Researcher: The target is phosphopantetheine adenylyltransferase from Actinomycetes: MRRVIYPGSFDPVTNGHLDIIRRATAIYDQLVVGVMVNINKKCRFTVDERVDMLRELTADLDNVHVESSRDLLVDYCRREQFTAIIRGLRTVSDFDGELRMAQMNYNLAGVETIFMVTDQKHNFSSSLAKEVMHAGGNVSHLIAPTVANRMKERFL

The starting design, our first baseline, is a 73-residue minibinder: MKELVELALDLFKTEYIPELLKKFKDSEDGKEIKEKVRDLEKNHDKMSDEELRKQIAEIMDNLQMLMWEAEEE

In silico complex, binder last:
């Protein structure tokens, strides 16, 4: 059984993240969405809040499991025996660095990297969603309604 | 192991990675990367294979965090 990880901060999850998740479930046996903890950054939502949002939004996907980890990504991949890391690929300029990261992760942990192209309509950030909400704008194309409600409660 | 160290140091000769570090020069992840890379450059000959793998994995993790932060912007 091939288990793949889609790691990220998901602070919070966006429609672009959800697009990658849903497309990956059609390709792989099991997908772990990994909320990776960054102690160097003050996040908008706690790890538990981010996991909860992801679980709610993926509850209809039987082969998706949401987890969190404080481990280094390569150590997490080795412990859980993920065969591949999924990464979204947005631009050609990202690719040179992304390829080098993929080569290094393979050398460190034997984990492959699979790139999924991002849909251009979902190439928006969580920071943009927050800005649009502050301006009173419609964020339905950027984040799910339940995520928008949580952002409103936290920041507005 | 020397090959792994060379691969890690070569990361910083791409176009994307130096630009990312420039953008996030004041972040804690950016500062940690610079510190750890300097230490790797100076001291890799004195490190065990286990120490080298761990430090390289930490550099990669810091870099991954910056890449996710850039995506959020």
């Amino acid at each position: 059984m091939r288990r793949v990880i889609y790691p990220g901060s998901f602070d919070p999850v966006t429609n672009g993240h959800l697009d990658i998740i849903r497309r990956a479930t059609a390709i792989y046996d099991q997908l772990v969405v990994g909320v990776m903890v960054n102690i160097n950054k003050k996040c908008r939502f706690t790890v538990d809040e981010r996991v909860d949002m992801l679980r709610e939004l993926t509850a209809d996907l039987d082969n998706v499991h949401v987890e969190s980890s404080r481990d280094l990504l390569v150590d997490y991949c080795r412990r859980e025996q993920f065969t591949a890391i999924i990464r979204g690929l947005r631009t050609v300029s990202d690719f040179d660095g992304e390829l080098r990261m993929a080569q290094m992760n393979y050398n460190l942990a034997g984990v492959e990297t699979i790139f999924m192209v991002t849909d251009q309509k979902h190439n928006f950030s969580s920071s943009l969603a927050k800005e649009v909400m502050h301006a009173g704008g419609n964020v339905s194309h950027l984040i799910a309604p339940t995520v928008a409600n949580r952002m409103k409660e936290r920041f507005l | 192991m020397k090959e792994l160290v060379e691969l890690a140091l070569d990361l910083f000769k791409t176009e994307y990675i130096p630009e990312l570090l420039k953008k996030f020069k004041d972040s804690e992840d950016g500062k940690e990367i610079k510190e750890k890379v300097r230490d790797l450059e100076k001291n890799h000959d004195k490190m065990s294979d286990e120490e080298l793998r761990k430090q390289i994995a930490e550099i990669m993790d810091n870099l991954q965090m910056l890449m996710w932060e850039a995506e959020e912007e």

Where do they meet?

Modeller: Binder helices 1 and 4 lie against a target helix bearing M101, M104 and L108. Helix 4 also reaches target P7, G8, M36, R87 and several loops, while helix 3 meets target N38 and N40. All structures and binding outcomes here are computed, not measured.

Researcher: What happens to binding in the D61Q/E73Q mutant?

Modeller: It likely goes down. On helix 4, Q61 keeps the hydrogen bond to target L73's backbone and adds one to target D71's. The binder's last residue still holds target S125 through its backbone. These contacts don't explain the decline.

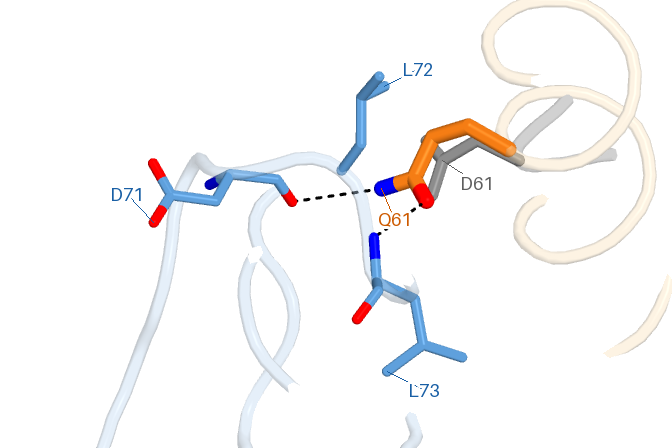
D61Q beside target D71, L72 and L73, with the old side chain gray, the new one orange and target residues blue. Each close-up shows one of several predicted models, with close polar atoms joined by dashes; some don't hold up in repeat predictions, and the text doesn't count them.

Researcher: Hypothetically, would E72D/E73Q make binding worse or better?

Modeller: Neither, by the prediction. The shorter D72 gives up a hydrogen bond to target S9 and a salt bridge to target K41, but escapes the like charge of target D11, which may compensate. Its backbone bonds to target S125 and S127 survive. The baseline stays.

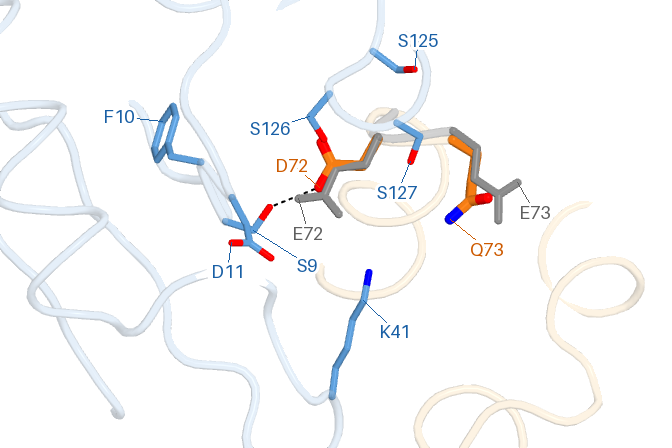
E72D/E73Q with target S9, D11, K41, S125 and S127.

Researcher: What's the verdict on D29G/E72R?

Modeller: Unfavourable, with weaker predicted binding. R72 pairs with target D11, but loses target K41 and approaches the target's positive R44. Glycine removes position 29's hydrogen bonds to target N38 and N40. Either swap could be responsible.

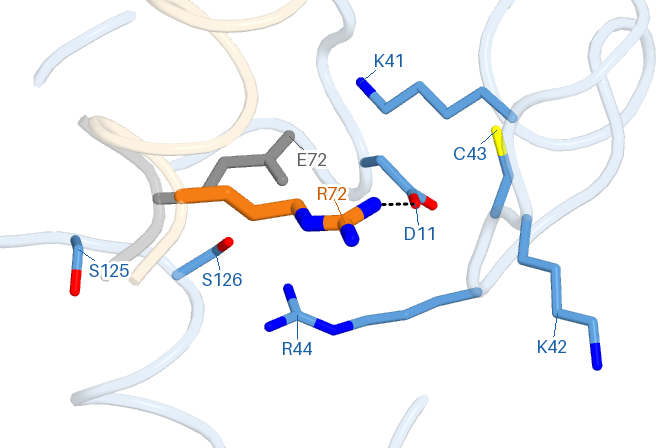
E72R with target D11, K41 and R44.

Researcher: Characterise the effect of L11W/N62S/W68V.

Modeller: Unfavourable: modelled binding suffers. W68 rests against target P7, G8 and M36, whereas valine reaches only M36, plausibly leaving space unfilled. On helix 1, W11 adds contact with target M104, while S62 loses a marginal touch on target N40.

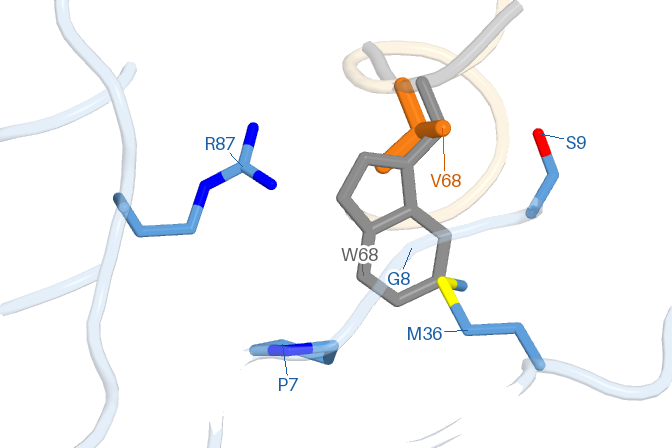
W68V with target P7, G8 and M36.

Researcher: What happens with D61Q/L63K/A70G?

Modeller: Binding likely goes down. Q61 again adds a bond to the target backbone, and G70 grazes target S125. K63 replaces leucine against target M101, putting charge beside a nonpolar side chain, and glycine tends to destabilise helices. Both may contribute.

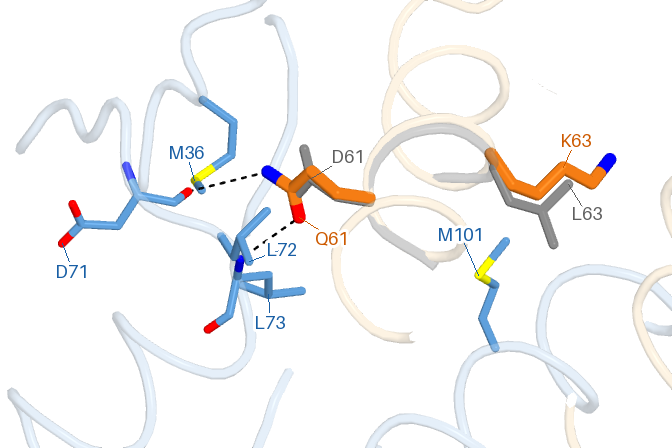
D61Q/L63K with target D71, L73 and M101.

Researcher: Would E58Q/E71N/E72I make binding worse or better?

Modeller: Worse, as computed. Q58 stays against target L72, but the salt bridges from positions 71 and 72 to target R87 and K41 vanish, as do position 72's backbone bonds. N71 and I72 meet target R90 instead, apparently a poor exchange.

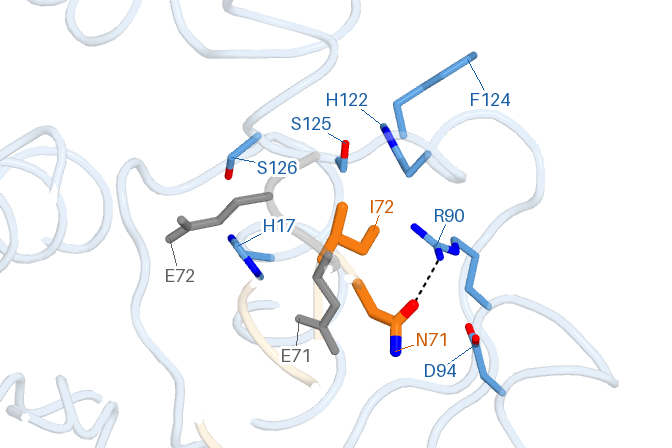
E71N/E72I with target R90 and S125, the old binder overlaid on the new pose.

Researcher: What's the verdict on D29L/A57I/W68L?

Modeller: Unfavourable, with weaker binding expected. L68 reaches the same target residues as tryptophan, though with less surface to offer. L29 cannot make aspartate's hydrogen bonds to target N38 and N40. I57 leans more fully on target L108, seemingly too little to compensate.

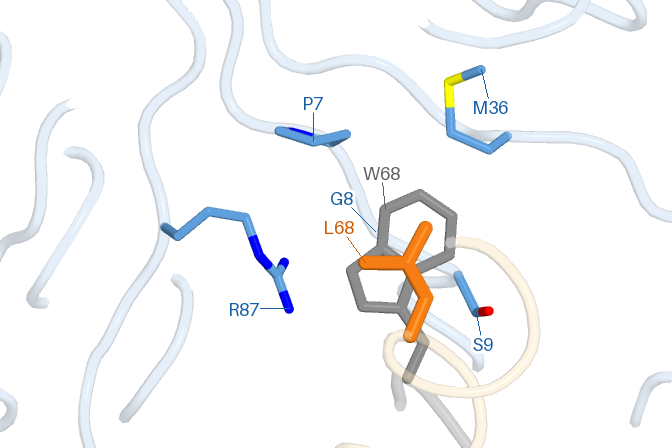
W68L with target P7, G8 and M36.

Researcher: Characterise the effect of A8K/E71D.

Modeller: Unfavourable: predicted binding suffers. A8 only brushes target M104; lysine bonds to target N107's backbone, while binder L4 and L7 leave M104. Binder D71 keeps the bridge to target R87 and adds one to R90, but sits near the target's acidic D94 as well as E98.

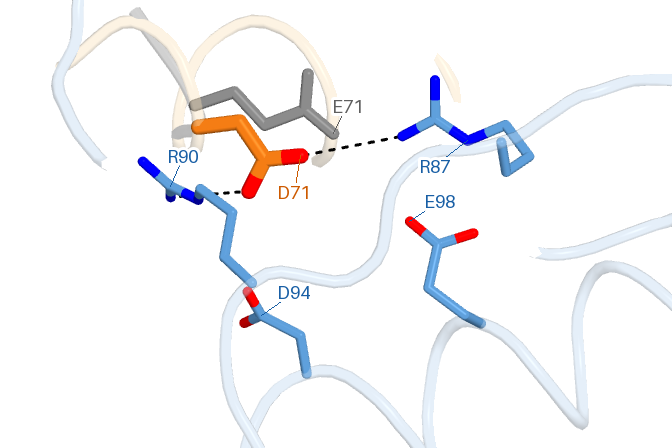
E71D with target R87, R90, D94 and E98.

Researcher: What happens in the A8R/W68S mutant?

Modeller: Binding likely drops sharply. Serine trades tryptophan's broad packing for a hydrogen bond to target R87, and R8 hardly reaches target N107. The binder shifts, and its L4 and L7 again leave target M104. Nonpolar contact lost in both regions probably explains the drop.

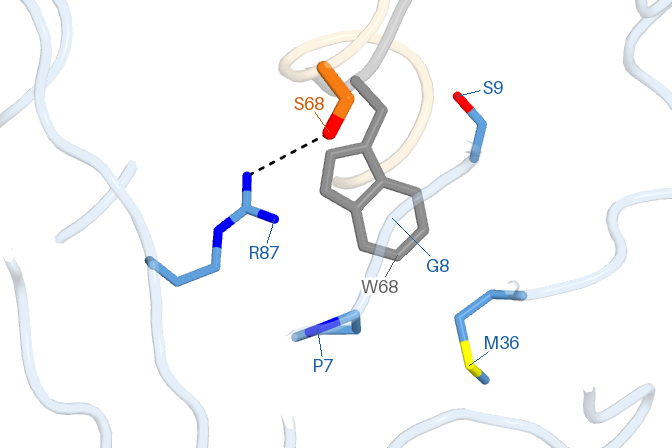
W68S with target P7, G8, M36 and R87.

Researcher: Hypothetically, would M65N/E73Q be worse or better?

Modeller: Better, by the prediction, so both swaps enter the baseline. On helix 4, methionine merely lies against target N38, whereas asparagine also hydrogen-bonds to it, a natural match between amides. Q73 keeps its backbone bond to target S125. The new bond is a plausible cause, though M65N isn't tested alone.

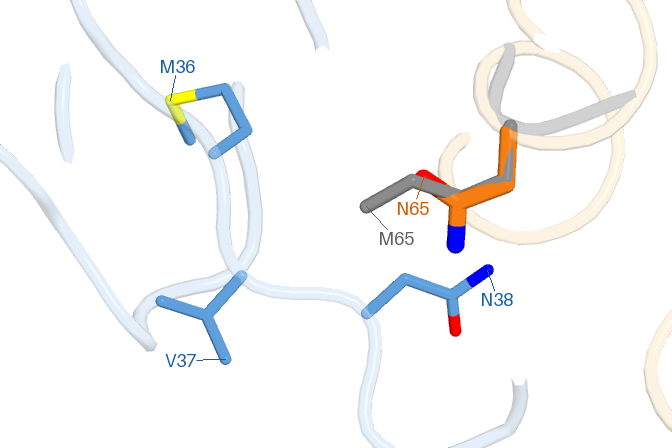
M65N with target M36, V37 and N38.

Researcher: What's the verdict on K2E/E19R/M67V?

Modeller: Favourable: predicted binding improves, and all three join the baseline. On helix 2, E19 has no steady partner, but arginine forms a salt bridge with target D94. V67 keeps methionine's contact with target M101 while withdrawing from the target's charged E98. Position 2 stays off the interface. The credit can't be assigned to one swap.

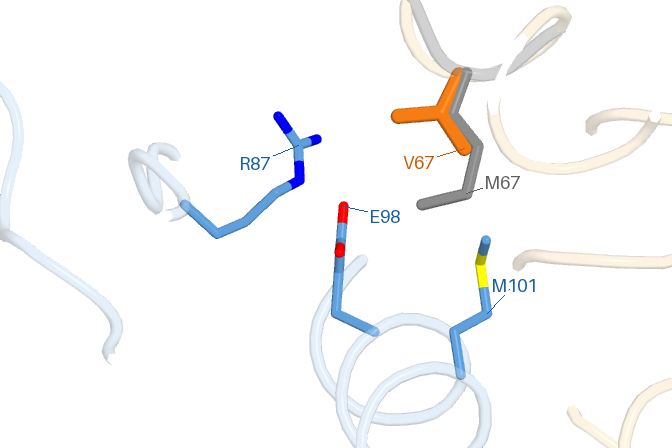
M67V with target R87, E98 and M101.

Researcher: Characterise the effect of E15L/E58I/L63Y.

Modeller: Very unfavourable: computed binding falls far below the new baseline. Position 15 exchanges a backbone bond with target D96 for contact with target G97, and I58 stays against target L72. Y63 presses more closely on target M101, while binder L11 leaves that residue and binder L7 leaves target M104 and N107. The added bulk may displace helix 1.

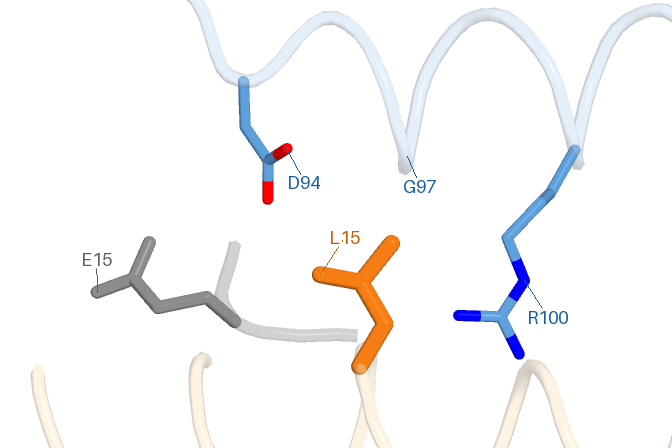
E15L with target D94, G97 and R100, the old binder overlaid on the new pose.

Researcher: What happens with A57L/Q64M?

Modeller: Binding likely falls steeply. A57 just skims target L72, V74 and L108; leucine settles on L108. Position 64 moves from target M101 to target L73, and binder D61 loses its bond to that leucine's backbone. This stretch of helix 4 may have little room for repacking.

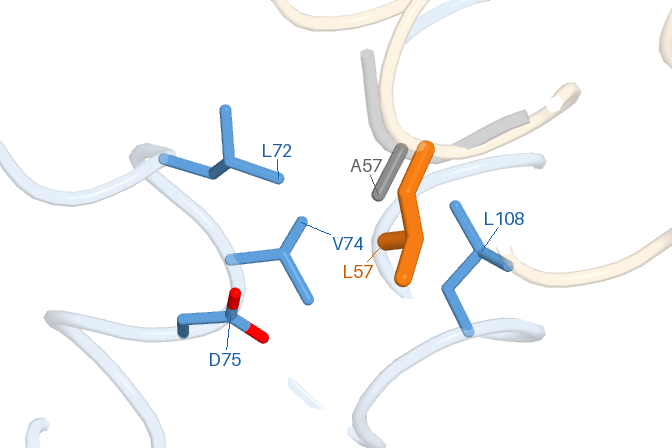
A57L with target L72, V74 and L108.

Researcher: Would A8Q/Q64S/E72D make binding worse or better?

Modeller: Much worse, as modelled. Q8 bonds to target N107's backbone, S64 nearly loses target M101, and D72 exchanges target S9 and K41 for H17 and S126. The binder shifts, taking its L4 and L7 off target M104. Since an earlier mutant tolerates E72D, the other swaps are likelier causes.

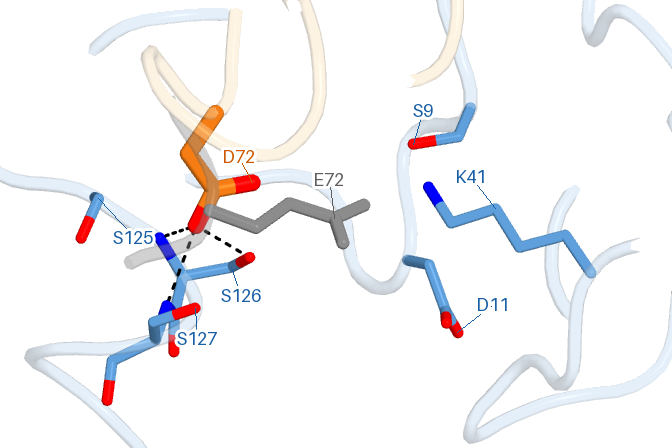
E72D with target S9, K41, S125 and S126.

Researcher: What's the verdict on E32M/E69L/E71L?

Modeller: Unfavourable, with weaker predicted binding. M32 loses the hydrogen bond to target N40. The leucines touch target K41 and R90, but forfeit salt bridges to target K41 and R87. Nonpolar side chains seem ill suited to this basic patch.

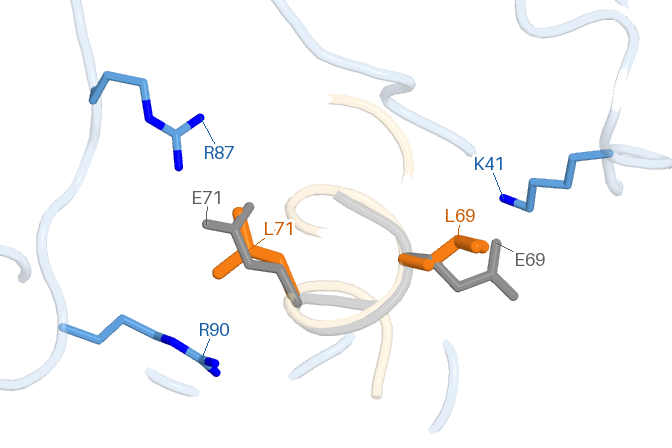
E69L/E71L with target K41, R87 and R90.

Researcher: Characterise the effect of L7Y/R19N/E71D.

Modeller: Unfavourable: binding is expected to suffer. Y7 gains a hydrogen bond to target Q103 but leaves target N107, and binder D71 retains target R87. N19 loses the salt bridge to target D94, a plausible cost, although both mutants containing E71D fare worse.

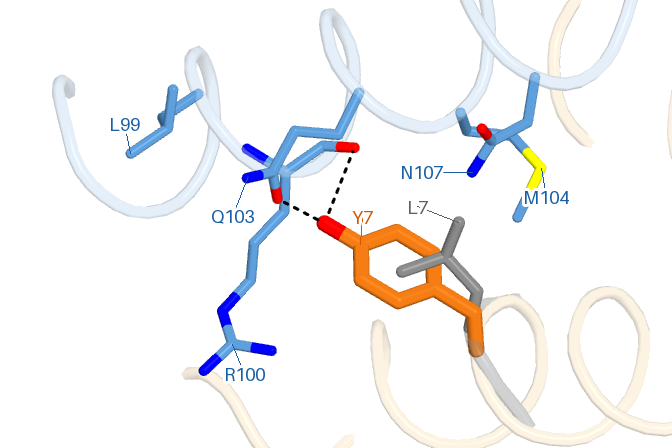
L7Y with target R100, Q103, M104 and N107.

Researcher: What happens in the I56L/E72D mutant?

Modeller: Binding likely stays put, and neither swap is kept. L56 covers target M104 and L108 as isoleucine does. D72 again sheds both the side-chain bonds and the nearby like charge, keeping its backbone bonds to target S125 and S127.

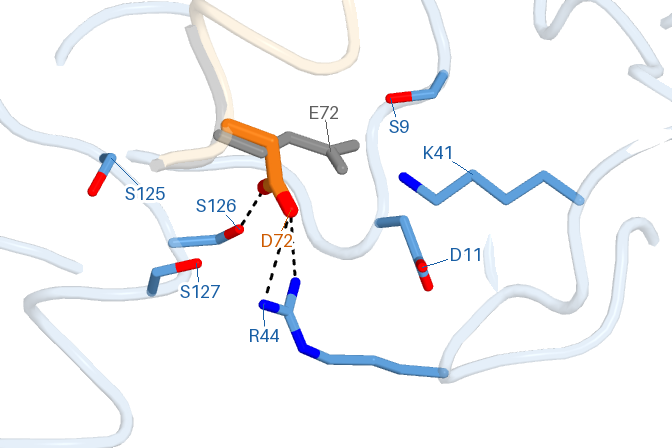
E72D with target S9, D11, K41, S125 and S127.

Researcher: Which design comes out best?

Modeller: The one carrying K2E/E19R/M65N/M67V/E73Q, predicted to bind far better than the start, with a confidently modelled interface: MEELVELALDLFKTEYIPRLLKKFKDSEDGKEIKEKVRDLEKNHDKMSDEELRKQIAEIMDNLQNLVWEAEEQ

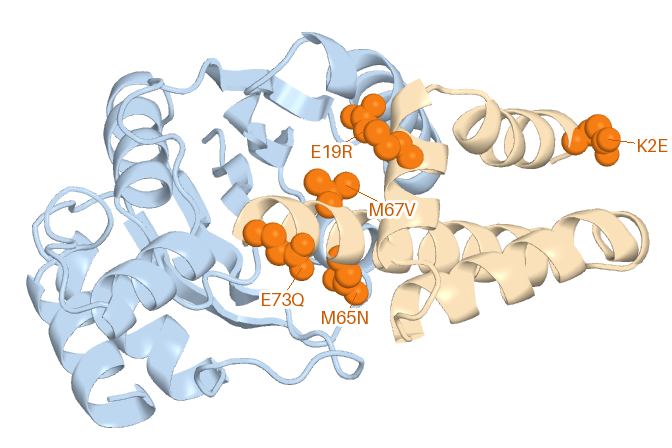
The final complex, with the target pale blue, the binder pale orange and side chains that differ from the start as orange spheres.

Researcher: What does this target want from a binder?

Modeller: Every mutant combines swaps, so the preferences are inferences. The predictions favour nonpolar binder residues at 4, 7, 11, 56, 60 and 67 along the target's M101, M104 and L108, and a large aromatic, W68, over target P7, G8 and M36.

Around that core, they favour matched polar partners: binder R19 for target D94, binder D29, E32 and N65 for target N38 and N40, binder D61 for target L73's backbone, and binder E69 and E71 for target K41 and R87. Position 72 accepts either acid when its backbone bonds to target S125 and S127 persist.

They disfavour mutants that shrink W68, enlarge A8 or A57, replace L63 or Q64, or turn those acids nonpolar. A new hydrogen bond doesn't appear to repay the loss of helix 1's packing.